# Substitutions in a minibinder against a bacterial 3'-5' exonuclease domain-containing protein

The target is a bacterial 3'-5' exonuclease domain-containing protein.

Target sequence: MTNILHKGDLPEDLDLGPLVAIDCETMGLNFNRDRLCLVQLSSGNGVAHMVQIEVEQNSAPNLCKLLSNEEILKIFHFARFDIAALLNAFGVLTRSVYCTKIASKLVELILIGMV

Starting binder sequence: GVSVDIKDTKDKVIITSKARMKKRKDSRKIGKRISKRLKKYIKEYYKDDEDFDGTVEINLEIEEYEKYVDFTWISTVYR

Here is the predicted structure of the unmutated complex.
């Protein structure tokens, strides 16, 4: 696994393909109070892109372009938290979101419902 | 197949959950049962979000084919 650190934003024109796994890190567990400090993105090619978010940073145009692009599926484990943190930090509405936590529950409910 | 898509807007969150199942006589009952349980889960999923009033609505769309049925659950979580 190769990690590439980007300070502040993704490089312009970075192409991660149609499926991007995203994980967000905050200084604490309260997204209203605790600032977003890191966004990790990967496409499964062995490279992880790390965007370091600075104190009082409220802009990351290239990252936000990716987040709002409906043609790129963003995969989160707990989408509610990560999407809220991104909205709080940048005012961005993340589109085309897959939450593995909800998907796993749906599979469970389908299996139970067929009994 | 199963898929789940989340669209978060300023006023609401729309969760579109889809599944394809082999067609059965009780397919509609199964879809409705899953609707009820999924609504309960989504309420729990958002219970700690201070921006939501706890209101969740769910609509079920069913497309029937010769051998299978497609379910679409459209869940709306209000801010």
């Amino acid at each position: 696994m190769t990690n590439i650190l980007h300070k502040g934003d993704l490089p312009e024109d970075l192409d991660l393909g149609p499926l991007v796994a995203i994980d967000c890190e905050t200084m604490g567990l309260n997204f209203n109070r605790d600032r977003l400090c890191l966004v990790q993105l990967s496409s499964g090619n062995g490279v992880a892109h790390m965007v370091q978010i600075e104190v009082e940073q409220n802009s990351a145009p290239n990252l936000c372009k990716l987040l709002s692009n409906e043609e790129i599926l963003k995969i989160f484990h707990f989408a509610r938290f990560d999407i809220a943190a991104l909205l709080n930090a940048f005012g961005v509405l993340t589109r085309s979101v897959y939450c593995t936590k909800i998907a796993s529950k749906l599979v469970e409910l389908i299996l139970i419902g067929m009994v | 197949g199963v898929s789940v898509d989340i669209k978060d807007t300023k006023d609401k969150v729309i969760i579109t959950s889809k599944a394809r199942m082999k067609k059965r006589k009780d397919s509609r009952k199964i879809g409705k049962r899953i609707s009820k349980r999924l609504k309960k889960y989504i309420k729990e999923y958002y219970k700690d979000d201070e921006d939501f009033d706890g209101t969740v609505e769910i609509n079920l769309e069913i497309e029937e084919y010769e051998k299978y049925v497609d379910f679409t659950w459209i869940s709306t979580v209000y801010r």

Every structure and outcome described here comes from a computed prediction, not a measurement.

## Step 1: V4→W, R24→K and I34→Q

What consequence do the binder substitutions V4→W, R24→K and I34→Q have for binding?

Result: Predicted binding becomes far weaker, so the starting design remains the incumbent, the best so far. There, binder V4 packs against target I102 and A103, binder I34 meets target L109 and I110, and binder R24 hydrogen-bonds to the target's M114 backbone. The variant cannot be placed reliably. Bulk at position 4 or polarity at 34 may disrupt these nonpolar contacts.

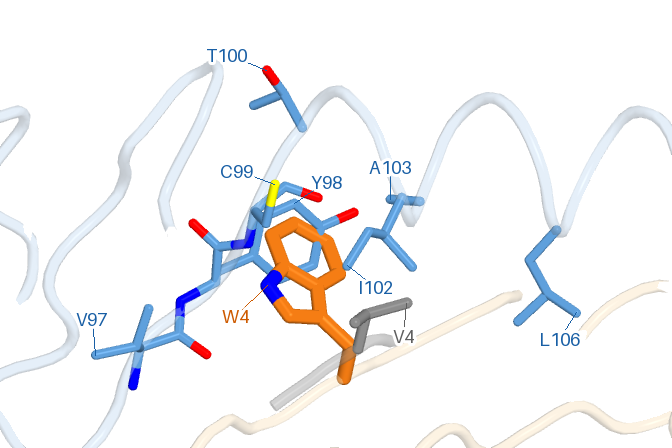
V4→W, laid onto the incumbent's pose near target I102 and A103, with the old side chain gray, the new one orange and target residues blue. The close-ups each come from a single predicted structure, whose polar contacts are dashed; the text follows the consensus of the predictions, so the two can differ.

## Step 2: I15→Y

Should I15→Y go forward into affinity maturation?

Result: No; it is predicted to undermine binding. Binder I15, on strand 2, only grazes target I102, and with tyrosine the complex becomes uncertain. The larger ring may not fit there.

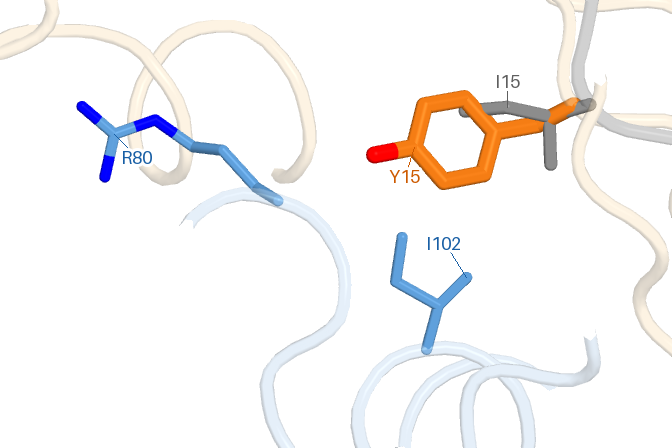
I15→Y with target R80 and I102.

## Step 3: V4→K, D5→H and D8→L

Is there any binding benefit from V4→K, D5→H and D8→L?

Result: None. The set is a large predicted liability. On strand 1, binder D5 and D8 hardly reach the target, whereas V4 rests against nonpolar side chains. No dependable arrangement emerges for the variant. Burying a lysine charge at position 4 is a plausible cause, though it is not tested alone.

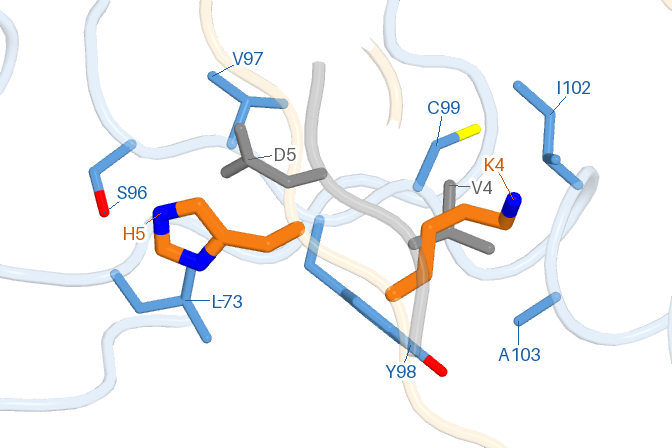
V4→K and D5→H with target V97, I102 and A103.

## Step 4: I34→F, Y45→L and D48→E

Do I34→F, Y45→L and D48→E make a better, worse or equivalent binder?

Result: A far worse binder, as modelled. Binder Y45, on helix 1, nestles among target F78, R80, C99, K101 and I102 and hydrogen-bonds to the backbone of target A79 and R80. The variant's placement is unresolved. Leucine lacks tyrosine's ring and hydroxyl, which could explain the decline, although the other substitutions may contribute.

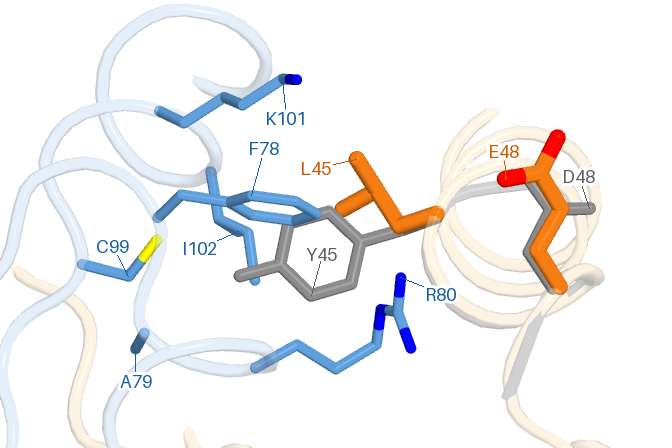
Y45→L and D48→E, laid onto the incumbent's pose near target F78, A79 and R80.

## Step 5: D5→E, D8→L and R37→H

How do D5→E, D8→L and R37→H affect binding?

Result: Predicted binding becomes stronger, and this variant is the new incumbent. Where binder D8 merely skims target I83 and T94, L8 packs against target I83 and L93. Binder E5 stays peripheral, H37 keeps arginine's contact with target L109, and binder I15 now settles against target I102. Matching leucine to a hydrophobic patch is the likeliest benefit, but the substitutions arrive together.

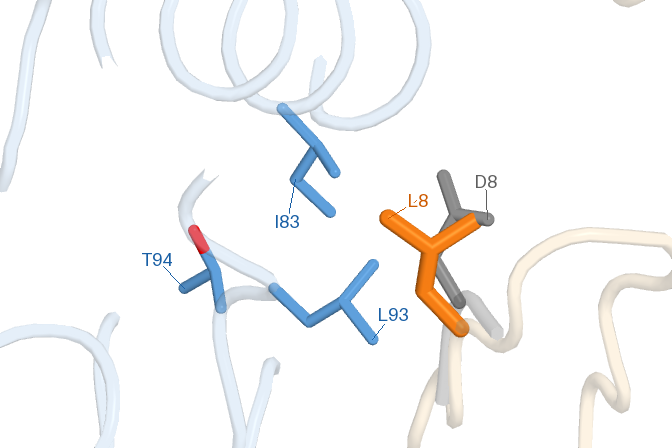
D8→L with target I83, L93 and T94.

## Step 6: V4→F, Y41→T and D48→G

Should V4→F, Y41→T and D48→G be carried forward?

Result: No; they are expected to undermine binding severely. Binder V4 and Y41 both contact target I102, and Y41 also lies against target K105. The variant has no convincing fit. Phenylalanine may crowd strand 1, while threonine may be too short to replace the tyrosine on helix 1.

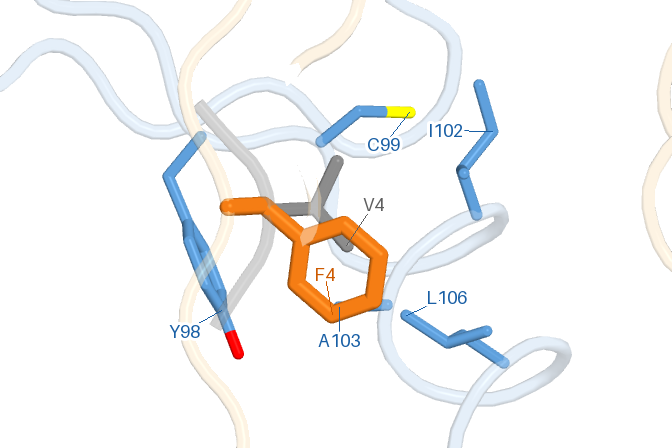
V4→F with target I102, A103 and L106.

## Step 7: R24→K

Does R24→K bring any binding benefit?

Result: Neither benefit nor harm is predicted, and the incumbent stays. Binder R24, in a loop, leans on target M114 and hydrogen-bonds to its backbone, whereas lysine only brushes it. Those contacts apparently contribute little.

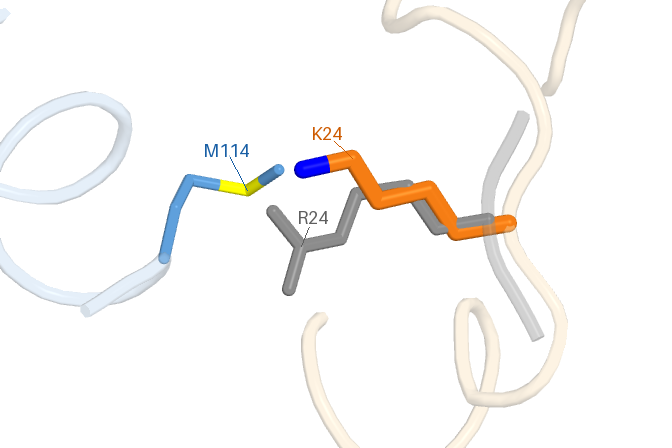
R24→K with target M114.

## Step 8: K7→D

Is the binder better, worse or equivalent with K7→D?

Result: Better in the prediction, so D7 joins the incumbent. Neither residue holds a lasting target contact, yet strand 1 gains backbone hydrogen bonds, from binder V2 to target Y98 and from binder V4 to target C99. Binder L38 loses contact with target L109. The charge reversal may help the strands pair, but direct contacts do not explain the gain.

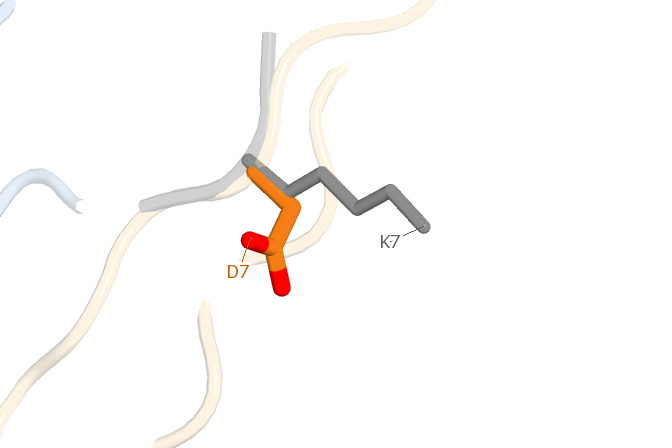
K7→D, with no target residue close enough to draw.

## Step 9: I15→M, I30→F and Y41→A

What happens to binding with I15→M, I30→F and Y41→A?

Result: Computed binding becomes much weaker. Binder I15 contacts target I102, binder I30 meets target G113, and binder Y41 covers target I102 and K105. The variant's contacts cannot be assigned with confidence. Removing the tyrosine ring probably leaves a gap, though its effect cannot be separated from the others.

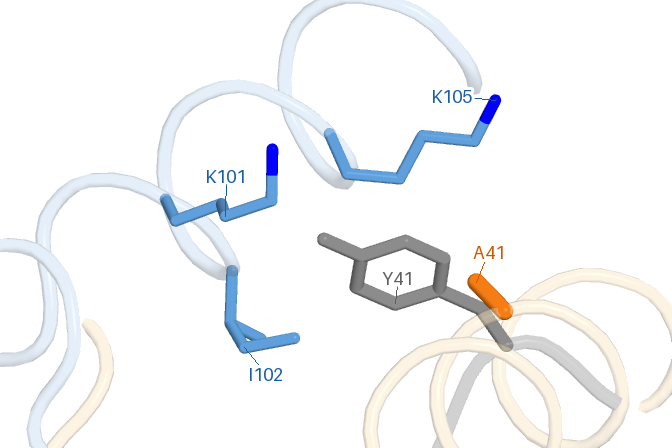
Y41→A with target K101, I102 and K105.

## Step 10: I6→W

Does I6→W belong in an affinity-maturation round?

Result: No; it is predicted to weaken binding greatly. Binder I6 pairs its backbone with target V97 and tucks against target V97 and C99. With tryptophan, no trustworthy complex emerges. Its large ring system probably cannot fit while the strands stay paired.

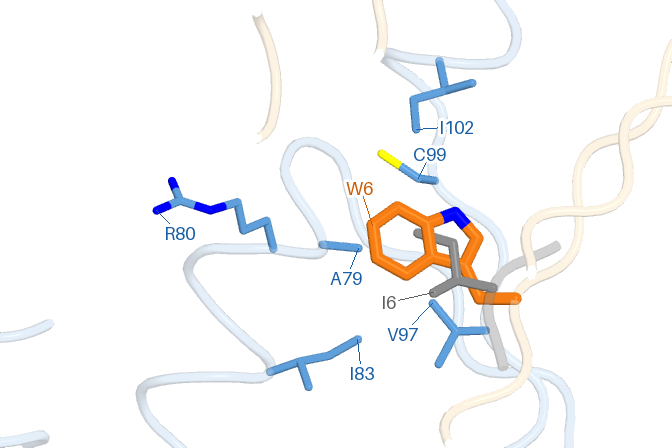
I6→W with target I83, V97 and C99.

## Step 11: L8→N, Y41→D and D49→E

Is anything gained from L8→N, Y41→D and D49→E?

Result: Nothing. Together they are a major liability for modelled binding. In the incumbent, binder L8 meets target I83 and L93, binder Y41 meets target I102 and K105, and binder D49 meets target R80. The variant has no clear placement. Small polar residues at 8 and 41 likely sacrifice hydrophobic packing.

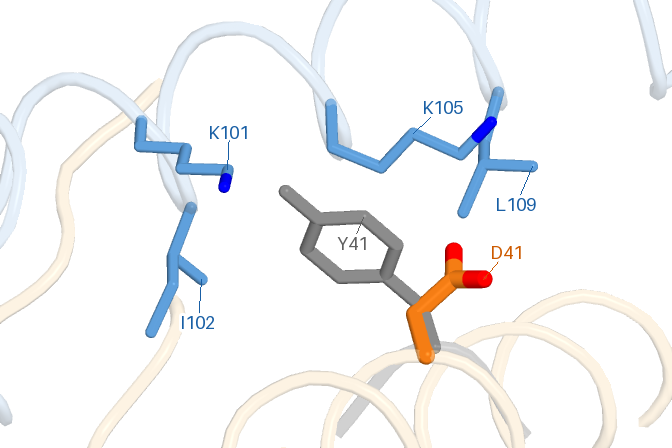
Y41→D with target I102, K105 and L109.

## Step 12: R24→K and E50→K

Do R24→K and E50→K leave the binder better, worse or equivalent?

Result: About equivalent in predicted binding, so neither is kept. Binder K24 retains the hydrogen bond to the target's M114 backbone. Binder K50 loses glutamate's hydrogen bond to target N32, and binder V2 loses its bond to target Y98. These lost bonds appear dispensable here.

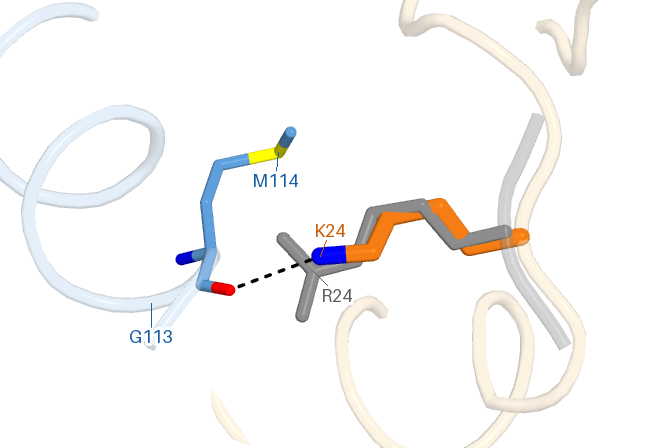
R24→K with target G113 and M114.

## Step 13: V4→M

What consequence does V4→M have for binding?

Result: Predicted binding becomes weaker. Methionine keeps valine's packing against target I102 and A103 and extends it to Y98 and C99, but the backbone hydrogen bond with target C99 disappears. Binder V2, I6 and I15 also lose contacts, although binder M21 now reaches target M114. The longer side chain seems to pry the paired strands apart.

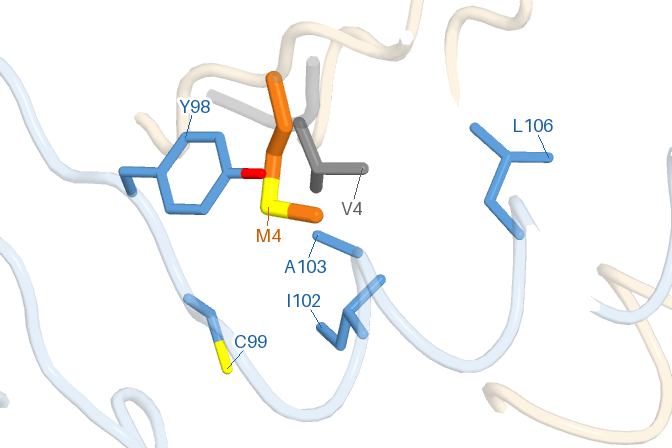
V4→M with target Y98, C99, I102 and A103.

## Step 14: I15→Y and E50→T

Should I15→Y and E50→T advance?

Result: No; computed binding falls sharply. Binder I15 rests on target I102 and binder E50 hydrogen-bonds to target N32, but the variant cannot be positioned reliably. Tyrosine is the likelier cause, since it hurts alone in step 2, while step 12 tolerates losing E50.

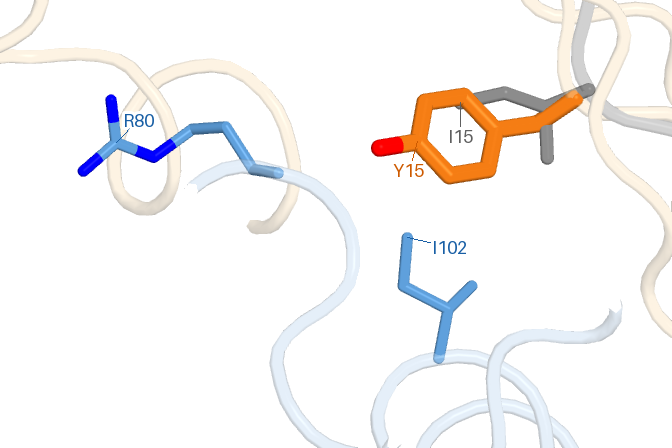
I15→Y with target R80 and I102.

## Step 15: S3→N and L8→E

Is there any binding benefit from S3→N and L8→E?

Result: None. The pair is a predicted liability. Binder N3 packs against target Y98, which serine only grazes. However, binder E8 scarcely reaches target I83 and L93 and lacks L8's backbone hydrogen bond to target R95. Binder I15, D49 and E50 lose contacts too. A carboxylate probably suits this hydrophobic patch poorly, as with the original D8.

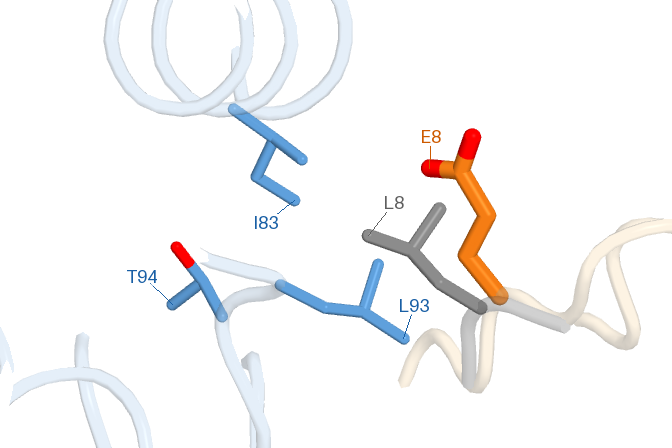
L8→E with target I83, L93 and T94.

## Step 16: T9→G and H37→R

Do T9→G and H37→R give a better, worse or equivalent binder?

Result: A better binder, as modelled, and both enter the incumbent. Binder position 9, in a loop, has no stable target contact with either residue. Binder R37, the starting residue, contacts target L109 as histidine does, while binder M21 and L38 regain packing on target M114 and L109, respectively. Arginine's reach or glycine's flexibility may improve the seating.

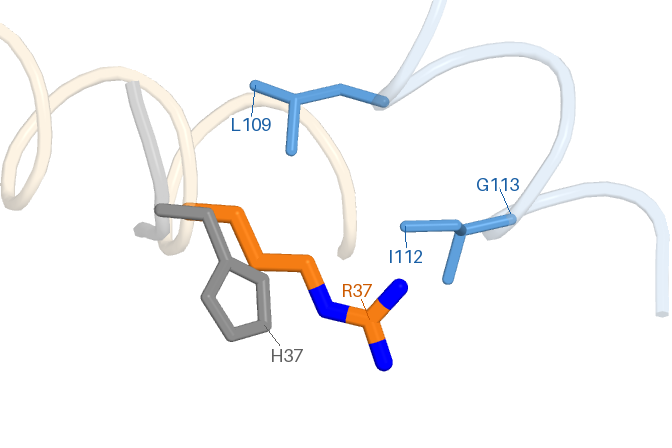
H37→R with target L109, I112 and G113.

## Step 17: K18→R

How does K18→R affect binding?

Result: Predicted binding is essentially unchanged, and K18 stays. Either side chain at this strand 2 position only brushes target L106, so exchanging positive residues plausibly matters little.

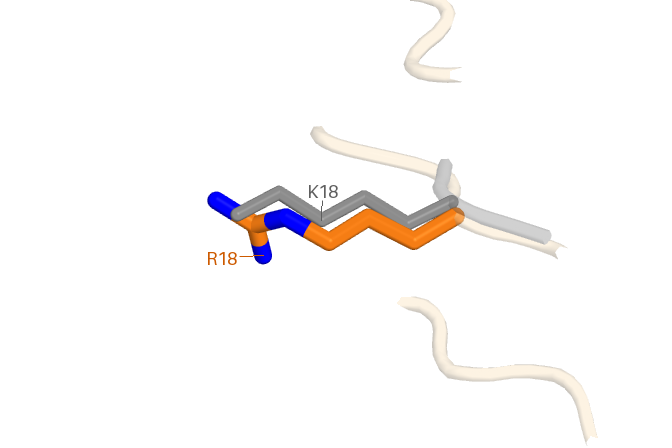
K18→R, with no target residue close enough to draw.

## Step 18: R37→V

Should R37→V go into affinity maturation?

Result: No; it is expected to undermine binding badly. Valine still touches target L109, but binder L38 loses that contact, binder M21 leaves target M114, and binder R33 loses its hydrogen bond to the target's G113 backbone. Short, β-branched valine is less suited to helices and may shift helix 1.

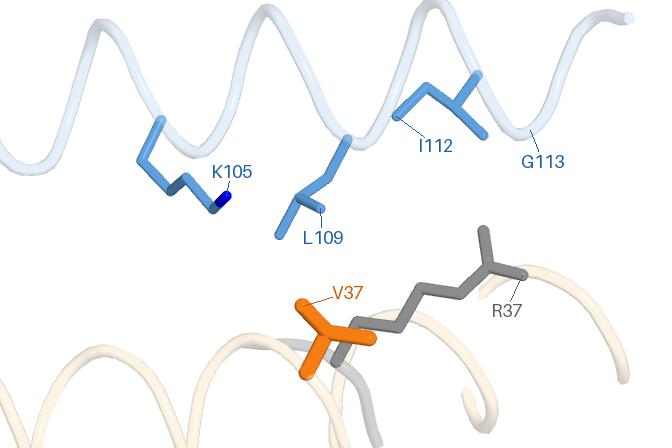
R37→V with target K105, L109 and G113.

## Step 19: E5→K, I6→L and D48→S

Do E5→K, I6→L and D48→S offer any binding benefit?

Result: None. They are a predicted liability, and the incumbent stays. Binder L6 keeps isoleucine's contacts with target V97 but loses target C99, and binder I15 leaves target I102. Binder position 5 remains peripheral, while S48 gains a hydrogen bond to target R80. Leucine's different branching may loosen the fit, though it is not tested alone.

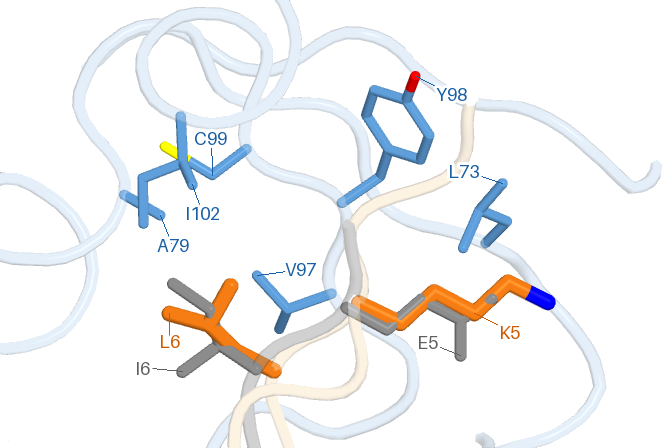
I6→L and E5→K with target L73, V97, Y98 and C99.

## The final design: D5→E, K7→D, D8→L and T9→G

The step 16 variant ranks best overall, with predicted binding far better than the start's.

Final binder sequence: GVSVEIDLGKDKVIITSKARMKKRKDSRKIGKRISKRLKKYIKEYYKDDEDFDGTVEINLEIEEYEKYVDFTWISTVYR

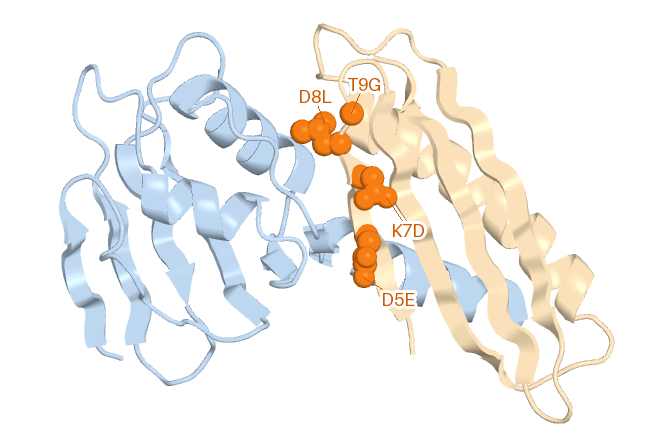
The whole final complex, with the target pale blue, the binder pale orange and side chains that differ from the start as orange spheres.

## What this target wants from a binder

The predictions favor a binder strand that pairs with the backbone of target V97 and C99 and carries closely fitted aliphatic side chains: valine at 4, isoleucine at 6 and leucine at 8. Nearby, they prefer aspartate to lysine at binder position 7, and isoleucine to tyrosine at 15.

On the binder's helix, the favored designs keep aromatic Y41 against target I102 and K105, and Y45 hydrogen-bonded near target A79 and R80. Hydrophobic binder I34 and L38 join the long R37 side chain around target L109. Support for binder positions 8, 34, 41 and 45 comes from contacts and combined substitutions, and for 38 from contacts alone.

The predictions argue against extra bulk at binder positions 4, 6 and 15, valine at 37 and, less directly, polar residues at 8 or loss of either helix tyrosine at 41 and 45. Exchanging lysine and arginine at binder positions 18 and 24 makes little predicted difference.